The target is a DUF1330 domain-containing protein from Pseudomonadota.

Target sequence: MSAYVIVEITDKDEAAKATYAKAAMSVVESFGGIFVARGPVSVLHGAGTFERGLVIEFADREAALTWYNSPEYQALIEGRDIAFDSRFVLIG

Starting nanobody, numbered sequentially along the chain: QLQLVESGGGLVQAGGSMRLSCAASRNTTDYYVGWHRQAPGKQRELVAKIFGDRARYADSVKGRFTISRDNTKNTVYLQMNSLKVEDTAVYYCAAWYAFEPDDYWGQGTQVTVSS

Predicted structure:
């Protein structure tokens, strides 16, 4: 049963974003993740402040956690947090 | 910005083969690059995509179509084998980053498969 990482972001720094995006896409793909959706966020109900969203599919929950906790991805988090305000949620 | 130009479309008999090319105005190794198609009266659908050297395919074309890239020519190819009449469509090249809002699209190339 697939697992999904839901990412919501608001951009802060363009240079940091470009650097992070290049590395992050490669790391996600190397751990078998697939970007299956992206776009602007519209709040239908509930509180929300993020502007854009992404959905990453993994084979299962363990694969998603392995990617997120990997040294390769963890090394990118400082740059991510400069580039964006973000929230990551795992479903599955 | 990034410009994409498709070529290689045309008329082909069912069972035949055709290769489409997507020439980019600059290097696209950091993008997803994909082929979409739109048949008359249908919604545009993803056919194949590539990131780095990893390719993915729609179920309807798996085993028949191959996406590849030549980074020295900034070109992505779609090799289409065992063509069927239902493959008739305008084929579009697209490139995108997951973290950016905008997609880049070519103008399309017509593929017509006759029986």
């Amino acid at each position: 049963m697939s697992a999904y990482v839901i990412v919501e972001i608001t951009d802060k720094d363009e240079a940091a974003k470009a650097t992070y995006a290049k590395a992050a896409m490669s790391v996600v793909e190397s751990f078998g993740g697939i970007f299956v959706a992206r776009g602007p966020v519209s709040v239908l109900h509930g509180a929300g402040t993020f502007e854009r969203g992404l959905v990453i599919e993994f084979a299962d929950r363990e694969a998603a956690l392995t990617w997120y906790n990997s040294p390769e991805y963890q090394a990118l988090i400082e740059g991510r947090d400069i580039a964006f305000d973000s929230r990551f949620v795992l479903i599955g | 910005q990034l410009q994409l130009v498709e070529s290689g479309g045309g008329l082909v008999q069912a069972g035949g083969s055709m290769r489409l090319s997507c020439a980019a105005s600059r290097n696209t190794t950091d993008y997803y690059v994909g082929w979409h198609r739109q048949a008359p009266g249908k919604q545009r659908e993803l056919v194949a995509k590539i990131f780095g050297d990893r390719a993915r395919y729609a179920d309807s074309v798996k085993g028949r179509f191959t996406i590849s890239r030549d980074n020295t020519k900034n070109t992505v190819y779609l090799q289409m084998n065992s063509l069927k009449v239902e493959d008739t469509a305008v084929y579009y090249c697209a490139a995108w980053y997951a973290f950016e809002p905008d997609d880049y699209w070519g103008q399309g190339t017509q593929v017509t498969v006759s029986s």

All structures and binding outcomes described here are predictions from modelled complexes, not measurements.

## Trial 1: Tyr32His and Arg56Gln

With Tyr32His and Arg56Gln installed, the nanobody is predicted to be a far inferior binder. In the starting design, Tyr32 in CDR1 lies against the target's Met25, Glu29 and Phe35 and hydrogen-bonds to Glu29. Arg56 in CDR2 forms a salt bridge with that glutamate and touches target Ile34. The variant cannot be placed reliably. A weaker hold around Glu29 is a plausible cause, but the mutations cannot be judged separately. The starting sequence remains the working design.

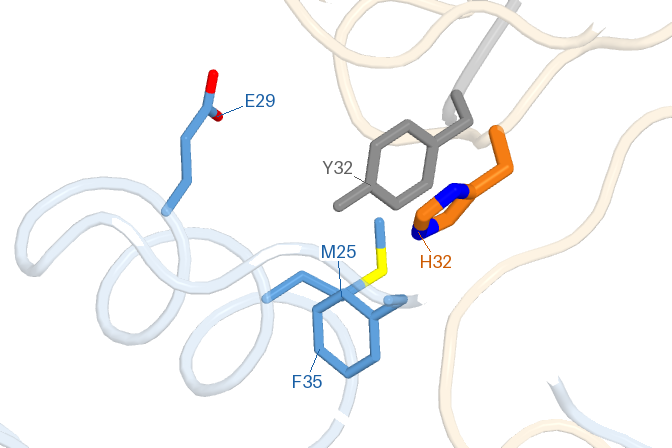
Tyr32His beside target Met25, Glu29 and Phe35, with the old side chain gray, the new one orange and target residues blue. Here and below, any dashes link polar atoms that lie close in one sampled model; the discussion ignores those that don't recur across predictions.

## Trial 2: Phe51Ile and Glu100Asp

In the Phe51Ile and Glu100Asp variant, predicted recognition of the target is poorer than in the working design. Phe51 in CDR2 ordinarily covers Met25, Ser26 and Glu29 on a helical face of the target. Glu100 in CDR3 pairs with target Lys17 but also lies near the like-charged Glu14. No dependable pose emerges, though either smaller side chain might fall short of its partners.

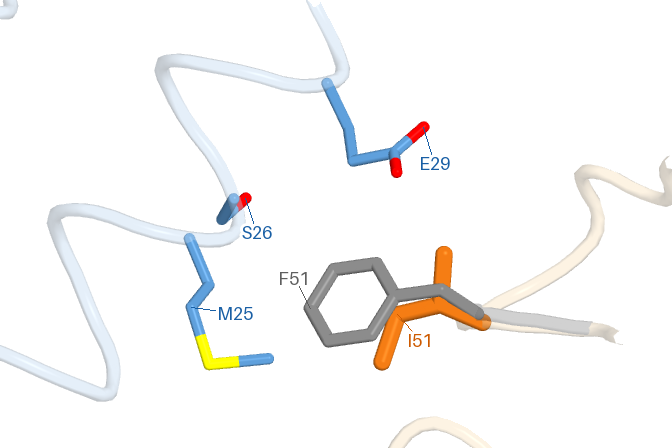
Phe51Ile, overlaid on the working design's pose, with target Met25, Ser26 and Glu29.

## Trial 3: Ala98Gly

Computed binding strength for the Ala98Gly variant is lower than for the working design. Ala98 in CDR3 rests against target Met25 and Phe35. Glycine removes its methyl group and frees the backbone, so lost packing or a looser loop could be responsible, although the variant's own contacts are uncertain.

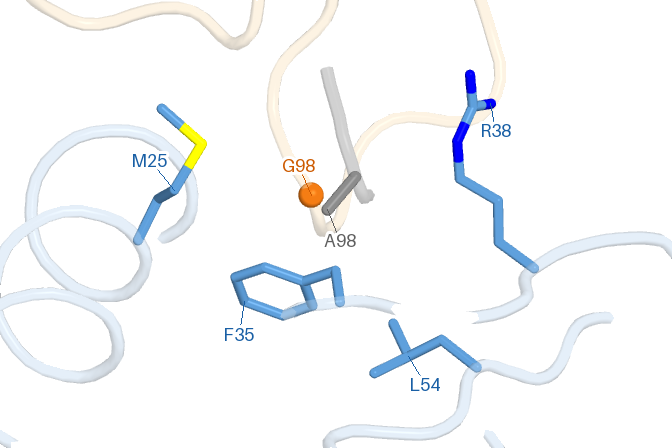
Ala98Gly with target Met25, Phe35, Arg38 and Leu54.

## Trial 4: Glu100Trp

Glu100Trp has essentially no effect on predicted binding. Tryptophan gives up the salt bridge to target Lys17, removes the like charge near Glu14 and lies against Lys17, Ala18 and Ala21. The backbone hydrogen bond to target Arg38 persists. Gains and losses appear to cancel, and the mutation is not retained.

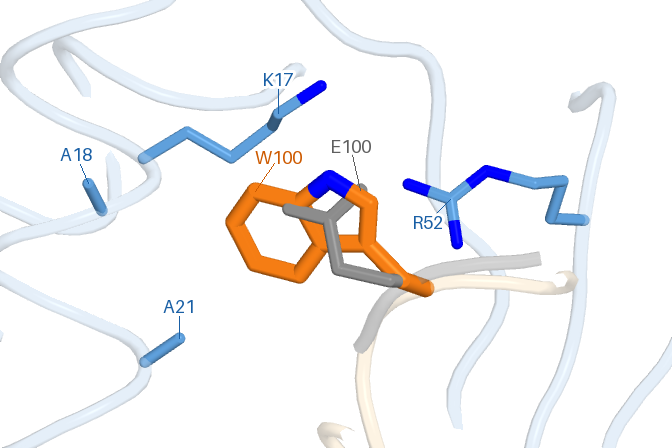
Glu100Trp with target Lys17, Ala18, Ala21 and Arg52.

## Trial 5: Asp30Gly and Trp96Phe

Asp30Gly and Trp96Phe in the binder are expected to lower affinity for the target. Asp30 in CDR1 forms a salt bridge with target Lys22, while Trp96 in CDR3 leans on target Arg38. Glycine cannot make the ion pair, and phenylalanine offers arginine a smaller aromatic face. Either loss could matter, and the model is too uncertain to distinguish them.

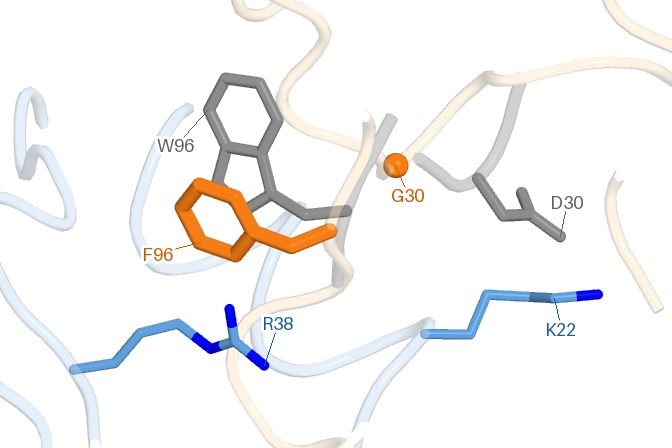
Trp96Phe and Asp30Gly with target Lys22 and Arg38.

## Trial 6: Tyr32Arg and Asp102Tyr

With Tyr32Arg and Asp102Tyr in place, the nanobody is predicted to be a much poorer binder. Tyr32 contacts target Met25, Glu29 and Phe35, whereas Asp102 in CDR3 only grazes target Arg38. This asymmetry casts suspicion on position 32, but a double mutant with no well-defined pose cannot settle the matter.

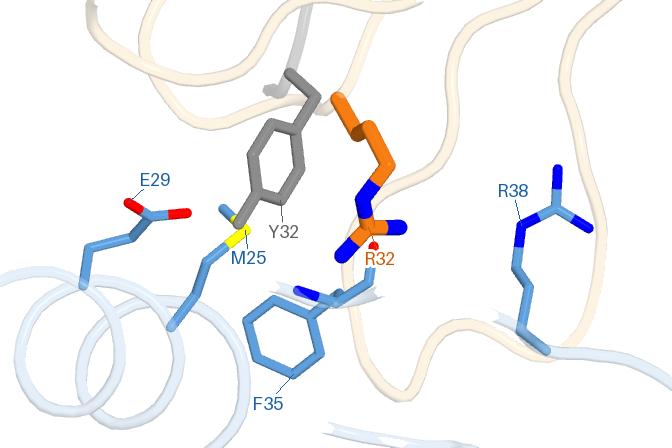
Tyr32Arg with target Met25, Glu29, Phe35 and Arg38.

## Trial 7: Asp103Trp

In the Asp103Trp variant, modelled recognition of the target is poorer than in the working design. Asp103 in CDR3 forms a salt bridge with target Arg38. Where the tryptophan would sit is unclear, but the result suggests that a bulky neutral ring does not replace the negative charge.

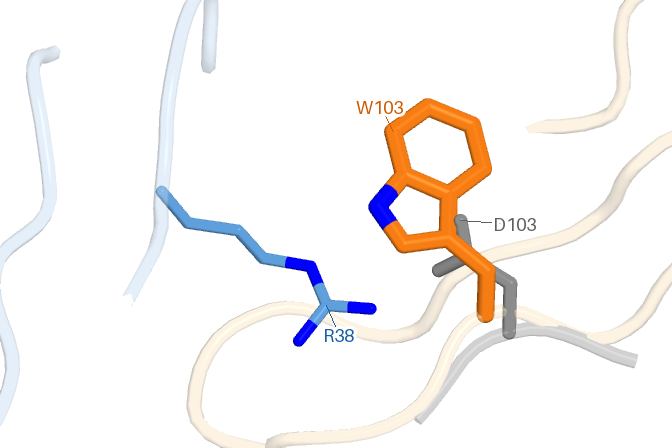
Asp103Trp with target Arg38.

## Trial 8: Asp30Ile and Phe99Val

Predicted binding strength for the Asp30Ile and Phe99Val variant is far lower than for the working design. Phe99 in CDR3 occupies a hydrophobic pocket between the target's helical Tyr20, Ala21, Ala24 and Met25 and its strand residues Phe35 and Leu54. Valine probably underfills this space, while isoleucine at position 30 cannot keep the salt bridge to target Lys22. The variant has no reliable pose, and both mutations may contribute.

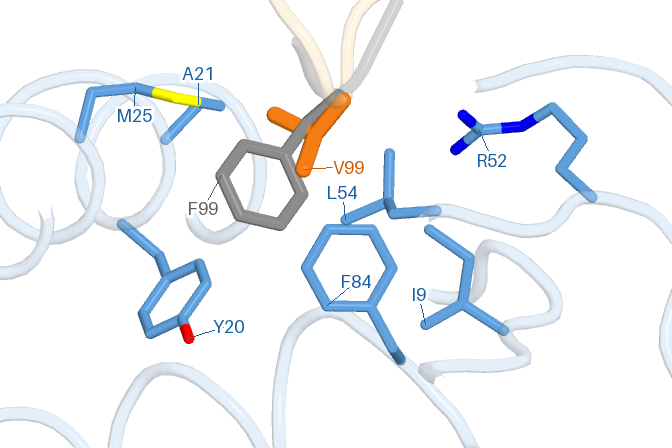
Phe99Val with target Ile9, Tyr20, Ala21, Met25, Arg52, Leu54 and Phe84.

## Trial 9: Tyr32Arg

Tyr32Arg alone greatly weakens predicted binding, so a loss like that in trial 6 does not require Asp102Tyr. Arginine could in principle pair with target Glu29, yet no convincing complex results. The site seems to prefer tyrosine, which both covers the target's nonpolar Met25 and Phe35 and hydrogen-bonds to the glutamate.

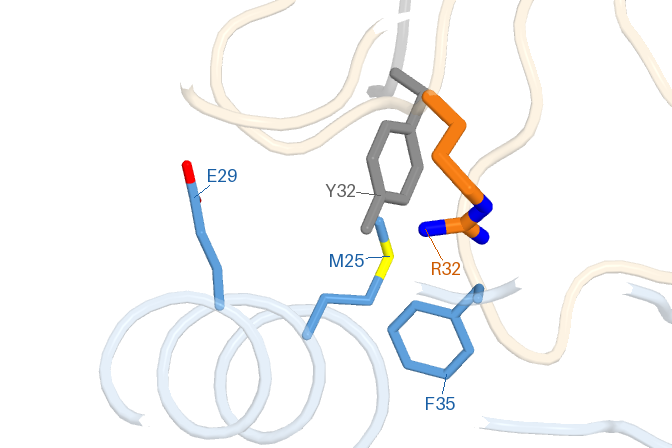
Tyr32Arg with target Met25, Glu29 and Phe35.

## Trial 10: Arg56Lys

Arg56Lys in the binder is expected to leave affinity about the same. Lysine loses the salt bridge to target Glu29 and only brushes Ile34 and Glu57. That bridge thus appears dispensable, perhaps because the binder's Tyr32 and Arg54 also engage Glu29. The working design keeps Arg56.

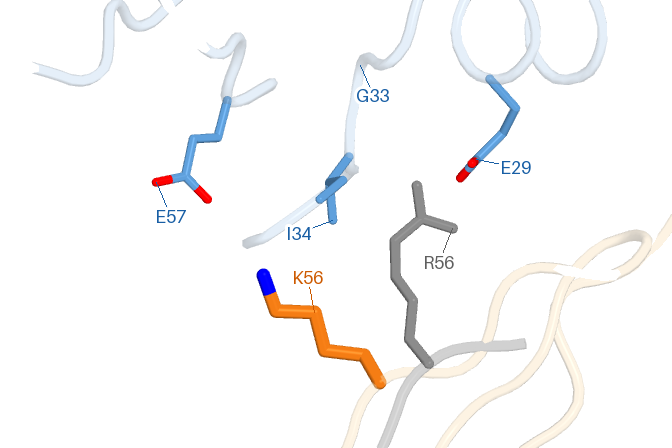
Arg56Lys with target Glu29, Gly33, Ile34 and Glu57.

## Trial 11: Tyr97Leu and Glu100Arg

With Tyr97Leu and Glu100Arg installed, the nanobody is predicted to be a superior binder. Tyr97 in CDR3 contacts only target Met25, whereas leucine lies along Ala21, Lys22 and Met25. Arg100 exchanges the salt bridge to target Lys17 for one to Glu14, touches Ala21 and preserves the backbone hydrogen bond to Arg38. Broader helix packing, the new charge pairing or both may explain the gain. Both mutations enter the working design.

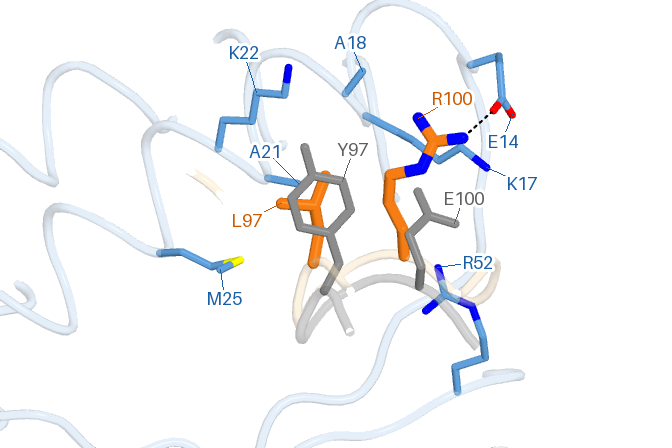
Glu100Arg and Tyr97Leu with target Glu14, Lys17, Ala18, Ala21, Lys22 and Met25.

## Trial 12: Phe99Trp

In the Phe99Trp variant, predicted recognition of the target is improved over the working design. Tryptophan keeps the contacts with target Tyr20, Ala21, Ala24, Phe35 and Leu54, along with a backbone hydrogen bond to Arg52, and trades Met25 for Val28 and Phe84. The larger ring probably fills the pocket more completely. The mutation is carried forward.

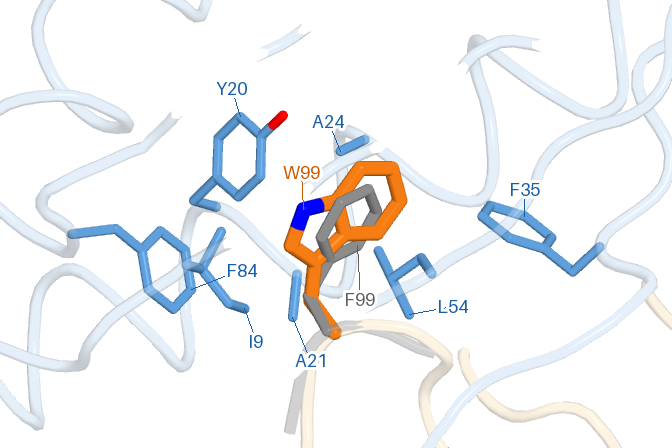
Phe99Trp with target Ile9, Tyr20, Ala21, Ala24, Phe35, Leu54 and Phe84.

## Trial 13: Trp99Arg

Computed binding strength for the Trp99Arg variant is far lower than for the working design. The variant has no trustworthy placement. Taking over the tryptophan's position would bury a charge among target Tyr20, Phe35, Leu54 and Phe84, which suggests that the pocket needs nonpolar character as well as size.

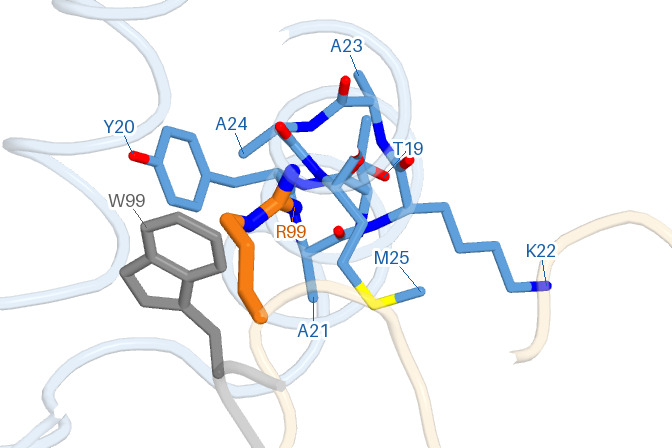
Trp99Arg, overlaid on the working design's pose, with target residues Thr19 through Met25.

## Trial 14: Asp103Arg

Asp103Arg sharply weakens predicted binding. It replaces the salt-bridge partner of target Arg38 with another positive charge. Repulsion is an inference, since the new geometry is unresolved, but both this result and that of Asp103Trp fit a preference for an acidic side chain.

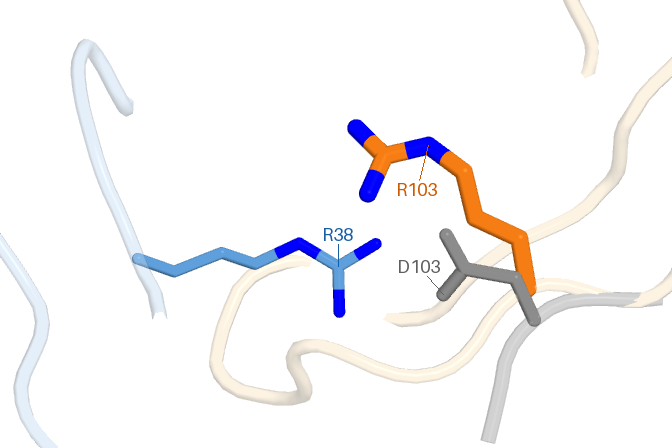
Asp103Arg, overlaid on the working design's pose, with target Arg38.

## Trial 15: Phe51Lys

Phe51Lys in the binder is expected to lower affinity greatly. The phenyl ring covers target Met25, Ser26 and Glu29, and although lysine might pair with that glutamate, the model finds no settled arrangement. As at position 32, a complementary charge seems a poor substitute for a broad packing surface. The loss in trial 2, which includes Phe51Ile, is compatible with this reading.

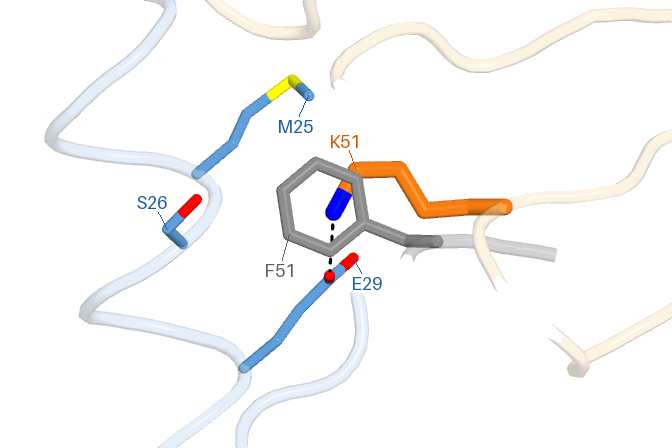
Phe51Lys with target Met25, Ser26 and Glu29.

## Trial 16: Arg100Leu

With Arg100Leu installed, the nanobody is predicted to be a far superior binder. Arg100 pairs with target Glu14 but sits near the like-charged Lys17, mirroring the conflict that glutamate faces here. Leucine instead packs against Lys17 and Ala18 and keeps the backbone hydrogen bond to Arg38. Nearby, binder Leu97 gains target Ala18, and binder Trp99 reaches target Ile9 and Phe88 while releasing Val28.

Removing the charge is probably not the whole explanation, because Glu100Trp brings no gain, albeit in an earlier background. The more compact leucine may also let the loop seat better. The mutation is retained.

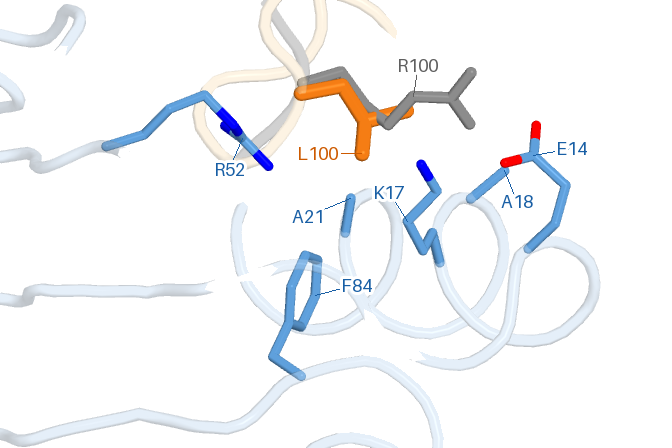
Arg100Leu with target Glu14, Lys17, Ala18, Ala21, Arg52 and Phe84.

## The final design and the target's preferences

The best design in the series carries Tyr97Leu, Phe99Trp and Glu100Leu relative to the start. It is predicted to bind far better, and its interface is modelled with confidence.

Final sequence: QLQLVESGGGLVQAGGSMRLSCAASRNTTDYYVGWHRQAPGKQRELVAKIFGDRARYADSVKGRFTISRDNTKNTVYLQMNSLKVEDTAVYYCAAWLAWLPDDYWGQGTQVTVSS

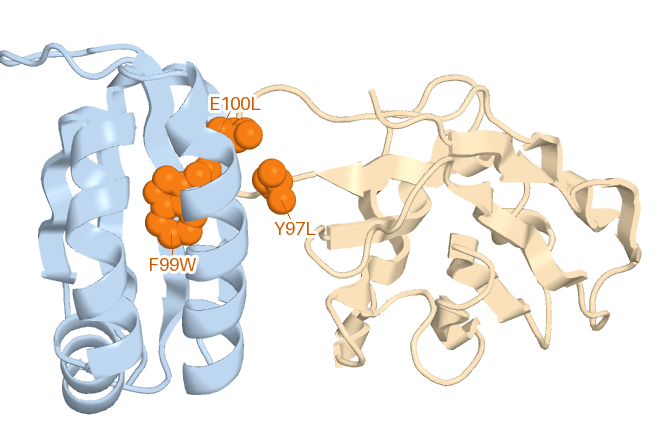
The final complex, with the target pale blue, the binder pale orange and side chains that differ from the start as orange spheres.

The predictions favor a hydrophobic CDR3 centred on a large aromatic residue at position 99, with tryptophan preferred to phenylalanine in the pocket between the target's helix and strands. Around it, they favor alanine over glycine at 98 and leucine at 100, where either charge meets a like-charged target neighbour. Leucine at 97 fits along the helix, although its effect is never isolated.

Beyond this core, the predictions favor keeping aromatic Tyr32 and Phe51 over target Met25 and Glu29, and acidic Asp103 opposite target Arg38. Support for the binder's Asp30 and Trp96 comes only from paired mutations, while position 56 tolerates lysine. The substitutions most clearly to avoid are positive charges at binder positions 32, 51, 99 and 103, even where a target glutamate lies close by.